The target is an anaerobic ribonucleoside-triphosphate reductase-activating protein from Bacteroidales. The site spans strands near its N-terminus, adjoining loops and an acidic helix.

Target sequence: MEESIIRVIDIVPGTSVDGPGLRTSIYVAGCRHRCAGCHNPQTWDFSQGVEMTVSDIMEVIEENGFNVTLTGGDPLYSLPAITPLVIAVAKAGYTIWLYTGFTYSRLLELPGIEKILPYIEAIVDGPFEADKRDASLHFRGSSNQRIIDVKKSLASGEVVTFEY

Starting nanobody: QVQLQESGGGLVQAGGSLRLSCAASGIIFSRYTGAWYRQTPGKQRERIAIISRRGKAIYVDSVKGRFTISRDDAKNTMYLQMNSLIPEDTAVYYCNLGLVTTGSIYNFWGRGTQVTVSS

Computed backbone of the complex, before any changes:
């Protein structure tokens, strides 16, 4: 297992709001999107939280036993650091959801994104937009956000979404 | 009641060695990720070495091969062996213990120990 260092704000076991079923949600520090009305503005600071190794994070995930959601600020601002974690989580047999303020077309341009996409089940893409807030949406805060079916999108070359 | 106490700093000539220790009390040391940071005046504190609870270490490039972080959970102590010191290693060195659990963040710092490397 490749090691890296991830600055973690929180690990929430057994949440039902960040993807289907119960999930361990890992809140990664840092975000540059600065969405108005953001639910987690405290996560924007890259210096917040505690530095952890991938192996120590994996011990928490395996202790909890749930599938994994990466969220927080925006995990994709820490793409090199989270890459070993994504691979370790997937190889341990857990599904992965990832929340990002990047749109899918934008995140496809990120250097190194190809190393993690095959391991991710769903990406909730797009910034939170307060004027499009809709409390009835599943797993999303605003109607501009999509739940991307990563496997089908990669296979088809077109954006394919999950219906929730 | 948590205390982290660094020791082993001081003045050393370039090419020399020092061993820093960080003794912890008031916690279950084996549950924590350990790290050494350093800070020079006017700069932000930087992490130079980190060690997992299982003893796996990661270093920044500037210290790889010269510094070794280790932990002794039975003694609640973390170490930094610093070899082949250069003047650029002059800084205040801080030990750090971190733990993130459900709903709680524990982040403890020592008071720091000065290391001065003379040419």
């Amino acid at each position: 297992m490749e090691e890296s260092i991830i600055r973690v704000i929180d690990i929430v076991p057994g949440t039902s709001v960040d993807g289907p079923g119960l999930r361990t949600s890992i809140y990664v520090a840092g975000c540059r999107h600065r969405c108005a009305g953001c639910h987690n503005p405290q996560t924007w600071d890259f210096s917040q939280g505690v530095e952890m190794t991938v192996s120590d994070i994996m011990e928490v995930i395996e202790e909890n036993g749930f599938n994994v959601t990466l969220t927080g600020g925006d995990p994709l601002y820490s793409l090199p650091a989270i890459t070993p974690l994504v691979i370790a989580v997937a190889k341990a047999g857990y599904t992965i959801w990832l929340y990002t303020g990047f749109t899918y077309s934008r995140l496809l341009e990120l250097p190194g994104i190809e190393k993690i996409l095959p391991y991710i089940e769903a990406i909730v893409d797009g910034p939170f937009e307060a004027d499009k807030r809709d409390a009835s949406l599943h797993f999303r805060g605003s109607s501009n956000q999509r739940i991307i079916d990563v496997k089908k999108s990669l296979a088809s070359g077109e954006v394919v979404t999950f219906e929730y | 009641q948590v205390q982290l106490q660094e020791s082993g700093g001081g003045l050393v000539q370039a090419g020399g060695s020092l061993r820093l220790s960080c003794a912890a009390s008031g916690i279950i040391f084996s549950r924590y990720t350990g790290a050494w940071y350093r800070q020079t005046p006017g700069k932000q504190r930087e992490r130079i070495a980190i060690i997992s609870r299982r003893g796996k270490a990661i270093y920044v490039d500037s210290v790889k091969g010269r510094f070794t972080i280790s932990r002794d959970d039975a003694k609640n102590t973390m170490y930094l062996q610093m070899n082949s010191l250069i003047p650029e290693d002059t800084a205040v060195y801080y030990c750090n213990l971190g733990l993130v659990t459900t709903g709680s963040i524990y982040n403890f710092w020592g008071r720091g120990t000065q290391v001065t490397v003379s040419s």

Every structure and binding effect described here is computed, not measured. Numbering runs sequentially along each chain, without an antibody scheme. Edited residues belong to the binder, and their contact partners to the target. Each trial is compared with the working design, the best so far, and its edits are dropped unless noted.

## Trial 1: Positions 53, 58, 107

What happens with glutamine in place of Arg53, leucine in place of Ile58 and threonine in place of Asn107? Arg53 forms salt bridges with target Asp56 and Glu59, Ile58 lies along Glu3, Ser4 and Ile5, and Asn107 meets Val50.

Prediction: The effect is strongly negative. Gln53 keeps a backbone hydrogen bond to Asp56, the other two positions keep their contacts, and binder Gly103 gains a backbone bond to Ile11. The lost salt bridges may contribute, but no edit is isolated.

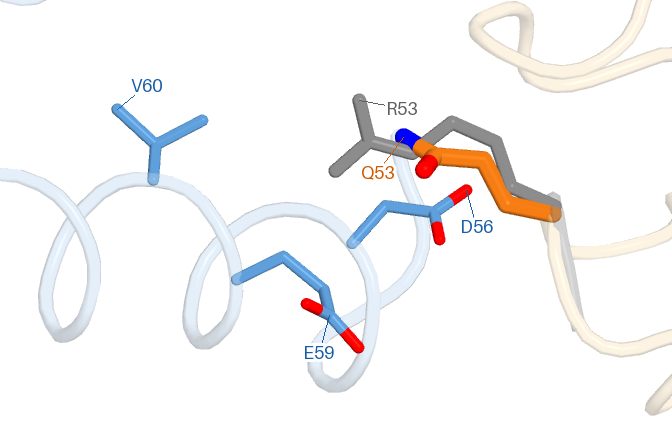
Glutamine (orange) in place of Arg53 (gray), near target Asp56 and Glu59 (blue). These views use one predicted model apiece and draw its polar contacts as dashes; only those that persist from model to model count as bonds in the text.

## Trial 2: Positions 33, 52

What about lysine in place of Thr33, which hydrogen-bonds to target Asp56, and asparagine in place of Ser52, which touches Thr53?

Prediction: The pair is highly deleterious. The model finds no reliable complex, perhaps because larger side chains do not fit here.

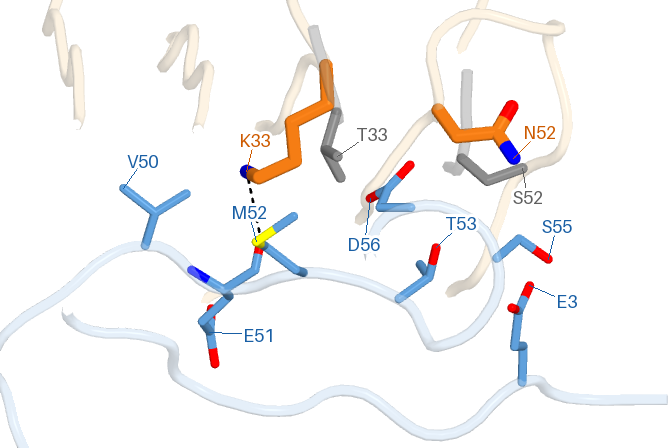
Lysine and asparagine in place of Thr33 and Ser52, near target Thr53 and Asp56.

## Trial 3: Positions 33, 56, 58

How do tyrosine, arginine and histidine fare in place of Thr33, Lys56 and Ile58? Thr33 bonds to target Asp56, Lys56 reaches Met1 and Glu3, and Ile58 covers Glu3 through Ile5.

Prediction: Binding is much less likely, by the model. No dependable pose emerges; a bulky ring at 33 is one possible cause.

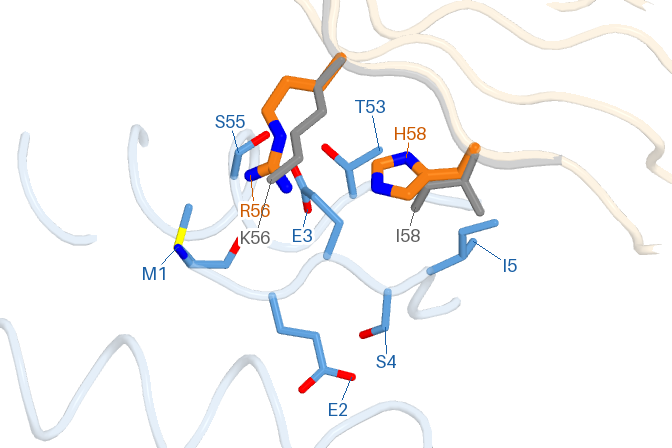
Histidine and arginine in place of Ile58 and Lys56, overlaid on the earlier pose near target Glu3 and Ile5.

## Trial 4: Positions 50, 52, 53

Can CDR2 take lysine in place of Ile50 and asparagines in place of Ser52 and Arg53? Ile50 contacts target Ile5, Glu51 and Thr53, Ser52 meets Thr53, and Arg53 pairs with Asp56 and Glu59.

Prediction: The set is computed to be very unfavorable. Docking becomes uncertain, and burying a charge beside target Ile5 could be costly.

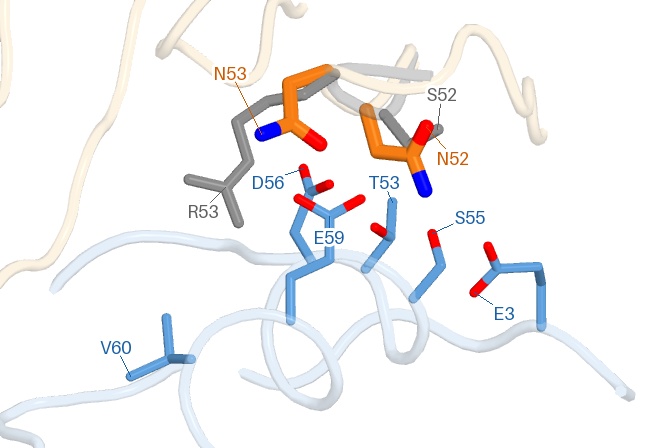
Asparagines in place of Ser52 and Arg53, overlaid on the earlier pose near target Thr53 and Asp56.

## Trial 5: Positions 50, 52, 58

What about serine, glycine and valine in place of Ile50, Ser52 and Ile58, which together cover target Glu3 through Ile5, Glu51 and Thr53?

Prediction: These edits are expected to diminish binding sharply. No convincing complex forms. All three side chains shrink, plausibly removing needed packing.

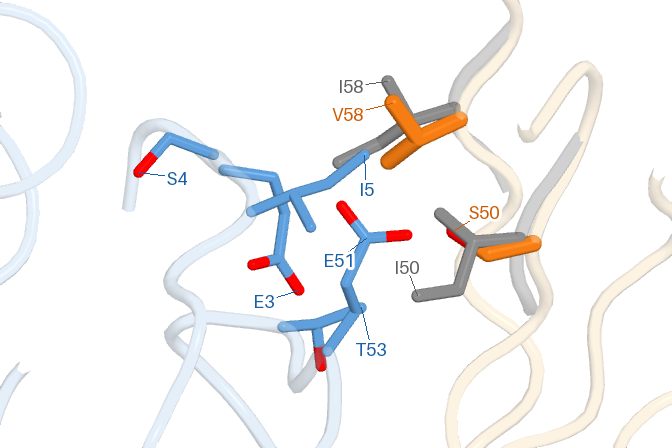
Serine and valine in place of Ile50 and Ile58, overlaid on the earlier pose near target Ile5 and Thr53.

## Trial 6: Positions 58, 98, 102

What follows from leucine, lysine and tyrosine in place of Ile58, Gly98 and Thr102? Ile58 lines target Glu3 through Ile5, Gly98 grazes Val50, and Thr102 rests against Pro13.

Prediction: The effect is heavily negative, leaving the binder's placement unresolved. Leucine kept its contacts in trial 1, so the added CDR3 bulk seems the likelier cause.

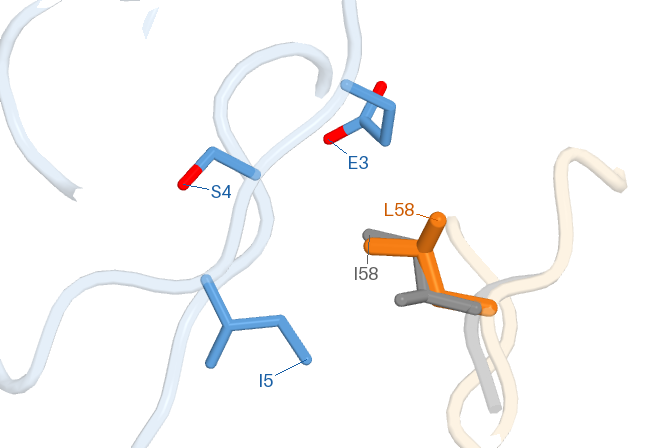
Leucine in place of Ile58, beside target Glu3, Ser4 and Ile5.

## Trial 7: Positions 32, 102

How about phenylalanine in place of Tyr32, which has no lasting target contact, and serine in place of Thr102, which touches Pro13?

Prediction: The pair is beneficial and enters the working design. Ser102 still meets Pro13 and Phe32 gains no partner, so contacts do not explain the gain.

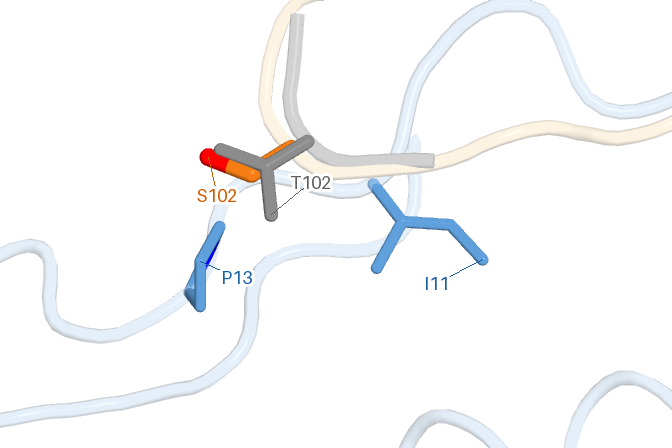
Serine in place of Thr102, near target Ile11 and Pro13.

## Trial 8: Positions 100, 106

What comes of tyrosine in place of Val100 and histidine in place of Tyr106? Val100 nestles among target Val8, Asp10, Ile11, Val50 and Met52, while Tyr106 brushes Val50.

Prediction: The model makes binding far less likely and offers no trustworthy pose. The mostly hydrophobic pocket around binder Val100 may be too tight for tyrosine.

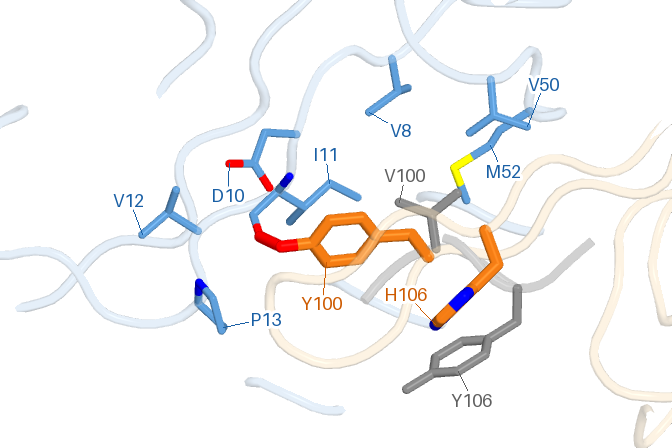
Tyrosine and histidine in place of Val100 and Tyr106, near target Ile11, Val50 and Met52.

## Trial 9: Positions 54, 98, 103

How do histidine, alanine and arginine fare in place of Arg54, Gly98 and Gly103? Arg54 salt-bridges to target Glu59, Gly98 skims Val50, and Gly103's backbone bonds to Asp10.

Prediction: The combination is unfavorable. His54 hydrogen-bonds to Glu59 and Ala98 meets Val50, but Arg103 lacks a steady partner. Binder Ile105 gains packing while Val100 loses Val8 and Val50. The lost salt bridge and loosened pocket may outweigh the gains.

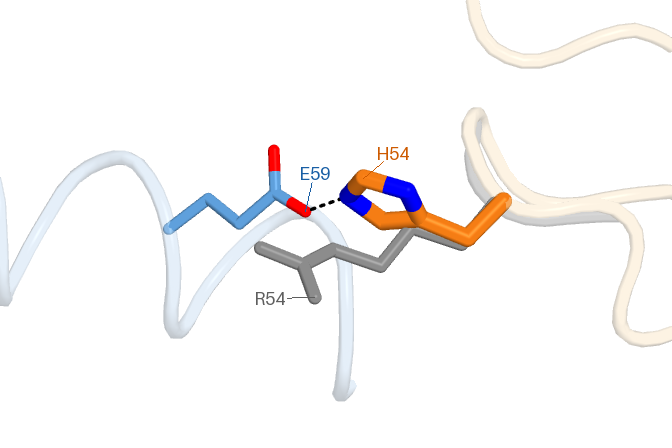
Histidine in place of Arg54, beside target Glu59.

## Trial 10: Positions 53, 58

What about lysine in place of Arg53, partner to target Asp56 and Glu59, and aspartate in place of Ile58, which covers Glu3 through Ile5?

Prediction: The result is severely deleterious, with no settled pose. Aspartate may repel Glu3 and be a poor match for hydrophobic Ile5.

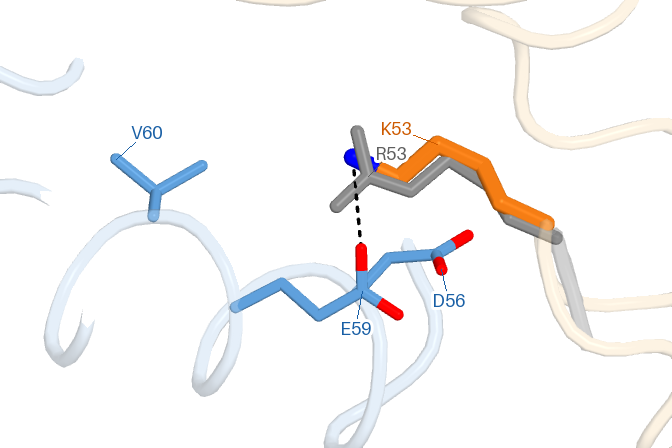
Lysine in place of Arg53, near target Asp56 and Glu59.

## Trial 11: Positions 56, 99

What happens with glutamine in place of Lys56, now resting against target Glu3, and arginine in place of Leu99, which grazes Val50?

Prediction: The edits are expected to boost binding, and both carry forward. Gln56 keeps Glu3, while Arg99 lightly contacts Val50, Met52, Val60 and Glu63. Binder Ser102 gains a hydrogen bond to Asn64, though Ile105 loses Ile9. Positive charge near the acidic helix plausibly helps.

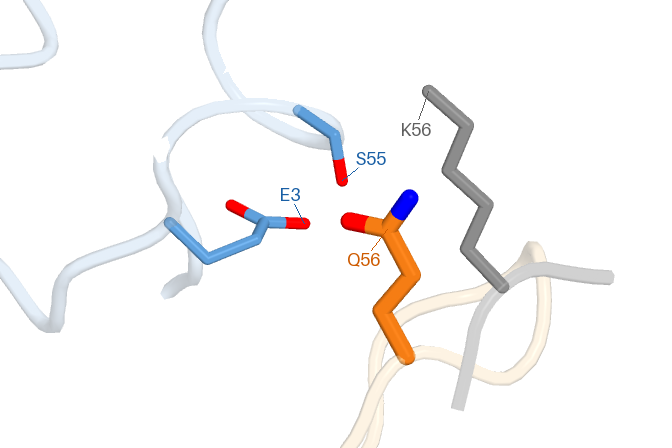
Glutamine in place of Lys56, near target Glu3 and Ser55.

## Trial 12: Positions 101, 106, 107

Can CDR3 take tyrosine, threonine and serine in place of Thr101, Tyr106 and Asn107? Thr101 brushes target Ile11 and Val60, Tyr106 skims Val50, and Asn107 sits against it.

Prediction: The set is computed to be strongly unfavorable. Tyr101 and Thr106 hold no steady contacts, and Ser107 only grazes Val50. Binder Ile105 regains Ile9, but Ser102 loses Pro13 and Asn64, suggesting a displaced loop.

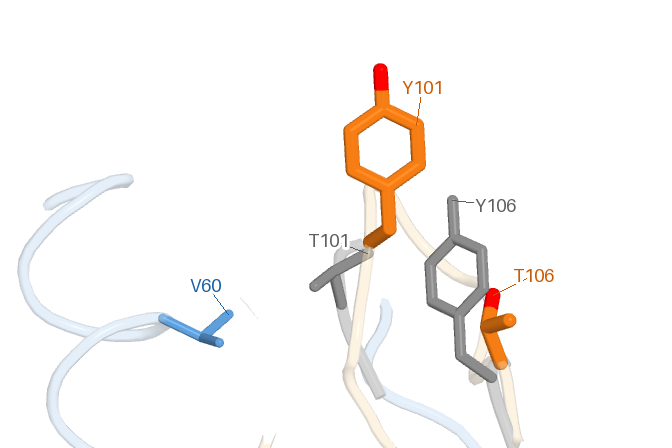
Tyrosine and threonine in place of Thr101 and Tyr106, with target Val60.

## Trial 13: Positions 98, 99

How about tryptophan in place of Gly98 and isoleucine in place of Arg99? Both originals lightly touch target Val50, and Arg99 also reaches Met52, Val60 and Glu63.

Prediction: Modelled binding drops steeply, and no reliable arrangement appears. Tryptophan may crowd the interface, while isoleucine removes a charge near Glu63.

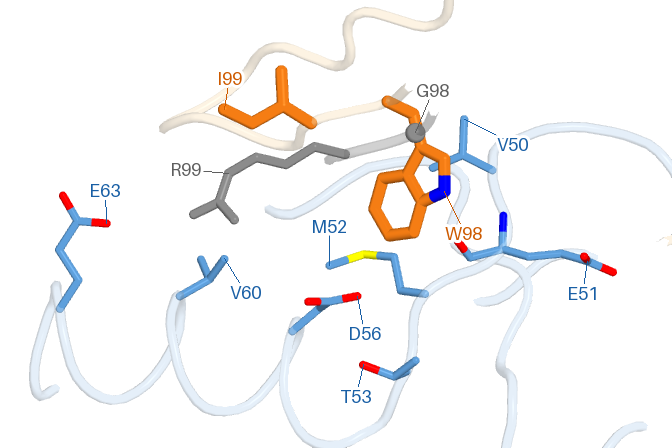
Tryptophan and isoleucine in place of Gly98 and Arg99, near target Val50 and Glu63.

## Trial 14: Positions 56, 58, 104

What follows from lysine, valine and arginine in place of Gln56, Ile58 and Ser104? Gln56 touches target Glu3, Ile58 spans Glu3 through Ile5, and Ser104 has no regular partner.

Prediction: The effect is negative. Lys56 scarcely reaches Glu3, Val58 loses Ser4, Arg104 finds no partner, and binder Ser102 loses Asn64. Thinner coverage of the target's N-terminus may contribute.

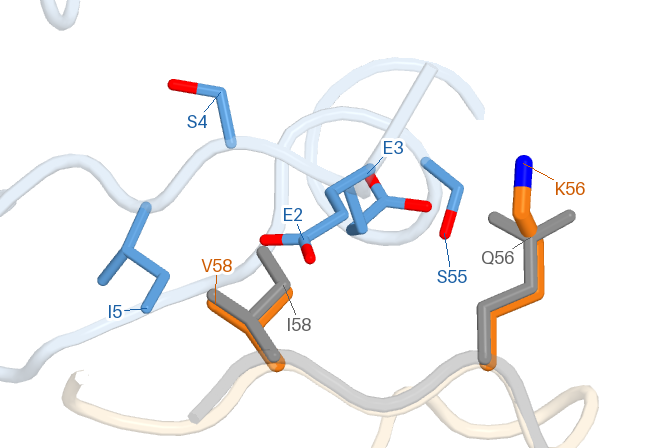
Lysine and valine in place of Gln56 and Ile58, near target Glu3, Ser4 and Ile5.

## Trial 15: Positions 56, 107

What about lysine in place of Gln56, which contacts target Glu3, and aspartate in place of Asn107, which contacts Val50?

Prediction: The pair is highly deleterious. Both contacts persist, leaving the drop unexplained, although a charge against nonpolar Val50 could be costly.

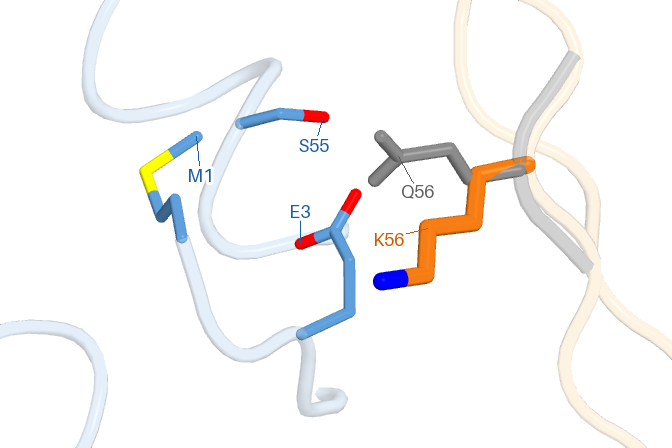
Lysine in place of Gln56, near target Met1 and Glu3.

## Trial 16: Positions 34, 53, 101

What comes of alanines in place of Gly34 and Arg53, with aspartate in place of Thr101? Gly34 has no steady contact, Arg53 meets target Asp56 and salt-bridges to Glu59, and Thr101 brushes Ile11 and Val60.

Prediction: The set is computed to be favorable and joins the working design. Ala53 keeps the backbone bond to Asp56, Ala34 gains no partner, and Asp101 sits near like-charged Glu63. Binder Arg31 gains a salt bridge to Glu63, and Gly103 a backbone bond to Ile11, while Ile50 loses Glu51. The new bonds may offset the repulsion and lost contacts.

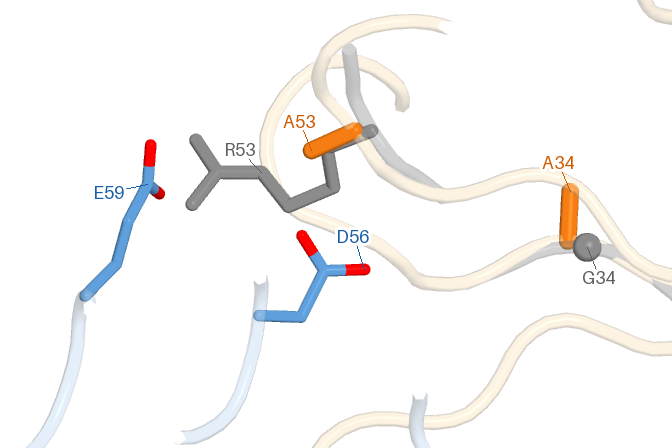
Alanines in place of Gly34 and Arg53, with target Asp56 and Glu59.

## Trial 17: Positions 50, 53

How do phenylalanine in place of Ile50 and valine in place of Ala53 fare? Ile50 touches target Ile5 and Thr53, and Ala53's backbone bonds to Asp56.

Prediction: By the model, this variant is far less likely to bind. Its pose is uncertain, possibly because the larger side chains crowd CDR2.

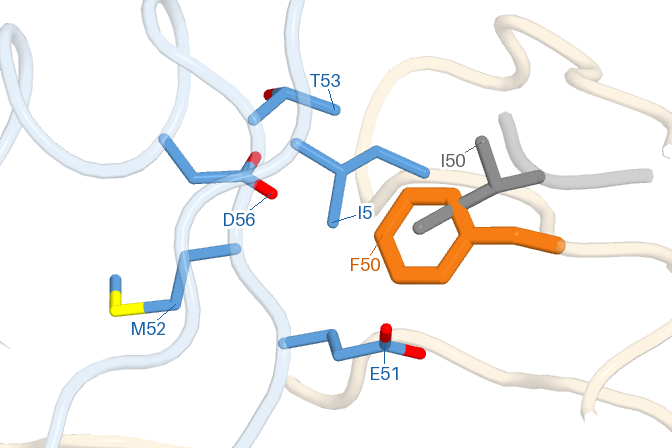
Phenylalanine in place of Ile50, near target Ile5 and Thr53.

## What this target wants

The best design comes from trial 16 and is predicted to bind far better than the start. It carries Phe32, Ala34, Ala53, Gln56, Arg99, Asp101 and Ser102, none tested alone.

Final sequence: QVQLQESGGGLVQAGGSLRLSCAASGIIFSRFTAAWYRQTPGKQRERIAIISARGQAIYVDSVKGRFTISRDDAKNTMYLQMNSLIPEDTAVYYCNLGRVDSGSIYNFWGRGTQVTVSS

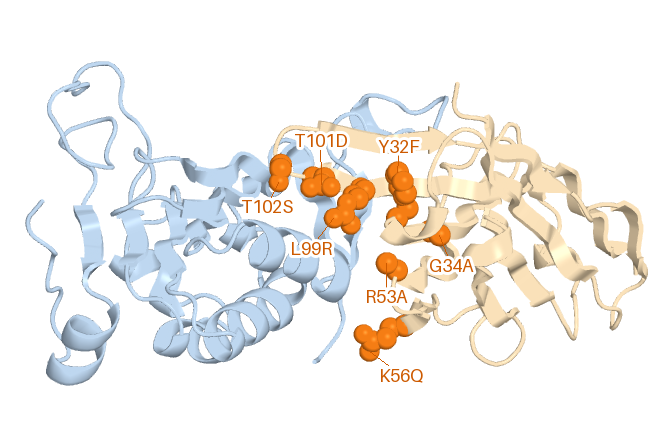
The final complex, with the target pale blue, the binder pale orange and changed side chains as orange spheres.

The predictions favor moderately sized hydrophobic side chains on the binder: Val100 in the pocket around target Ile11 and Met52, and Ile50 and Ile58 against Ile5. Around these, they favor binder Arg31, Arg54 and Arg99 facing the helix's Glu59 and Glu63, with framework Tyr37 and Arg47 holding target Glu51. Small residues supply hydrogen bonds: binder Thr33 and the Ala53 backbone to Asp56, Ser102 to Asn64, and Gly103 to Ile11. Position 53 can do without arginine, at least in this combination.

More tentatively, since edits came in groups, the predictions argue against bulk at binder positions 33, 50, 52, 98 and 100, shrinking or charging the isoleucines at 50 and 58, and an acid at 107.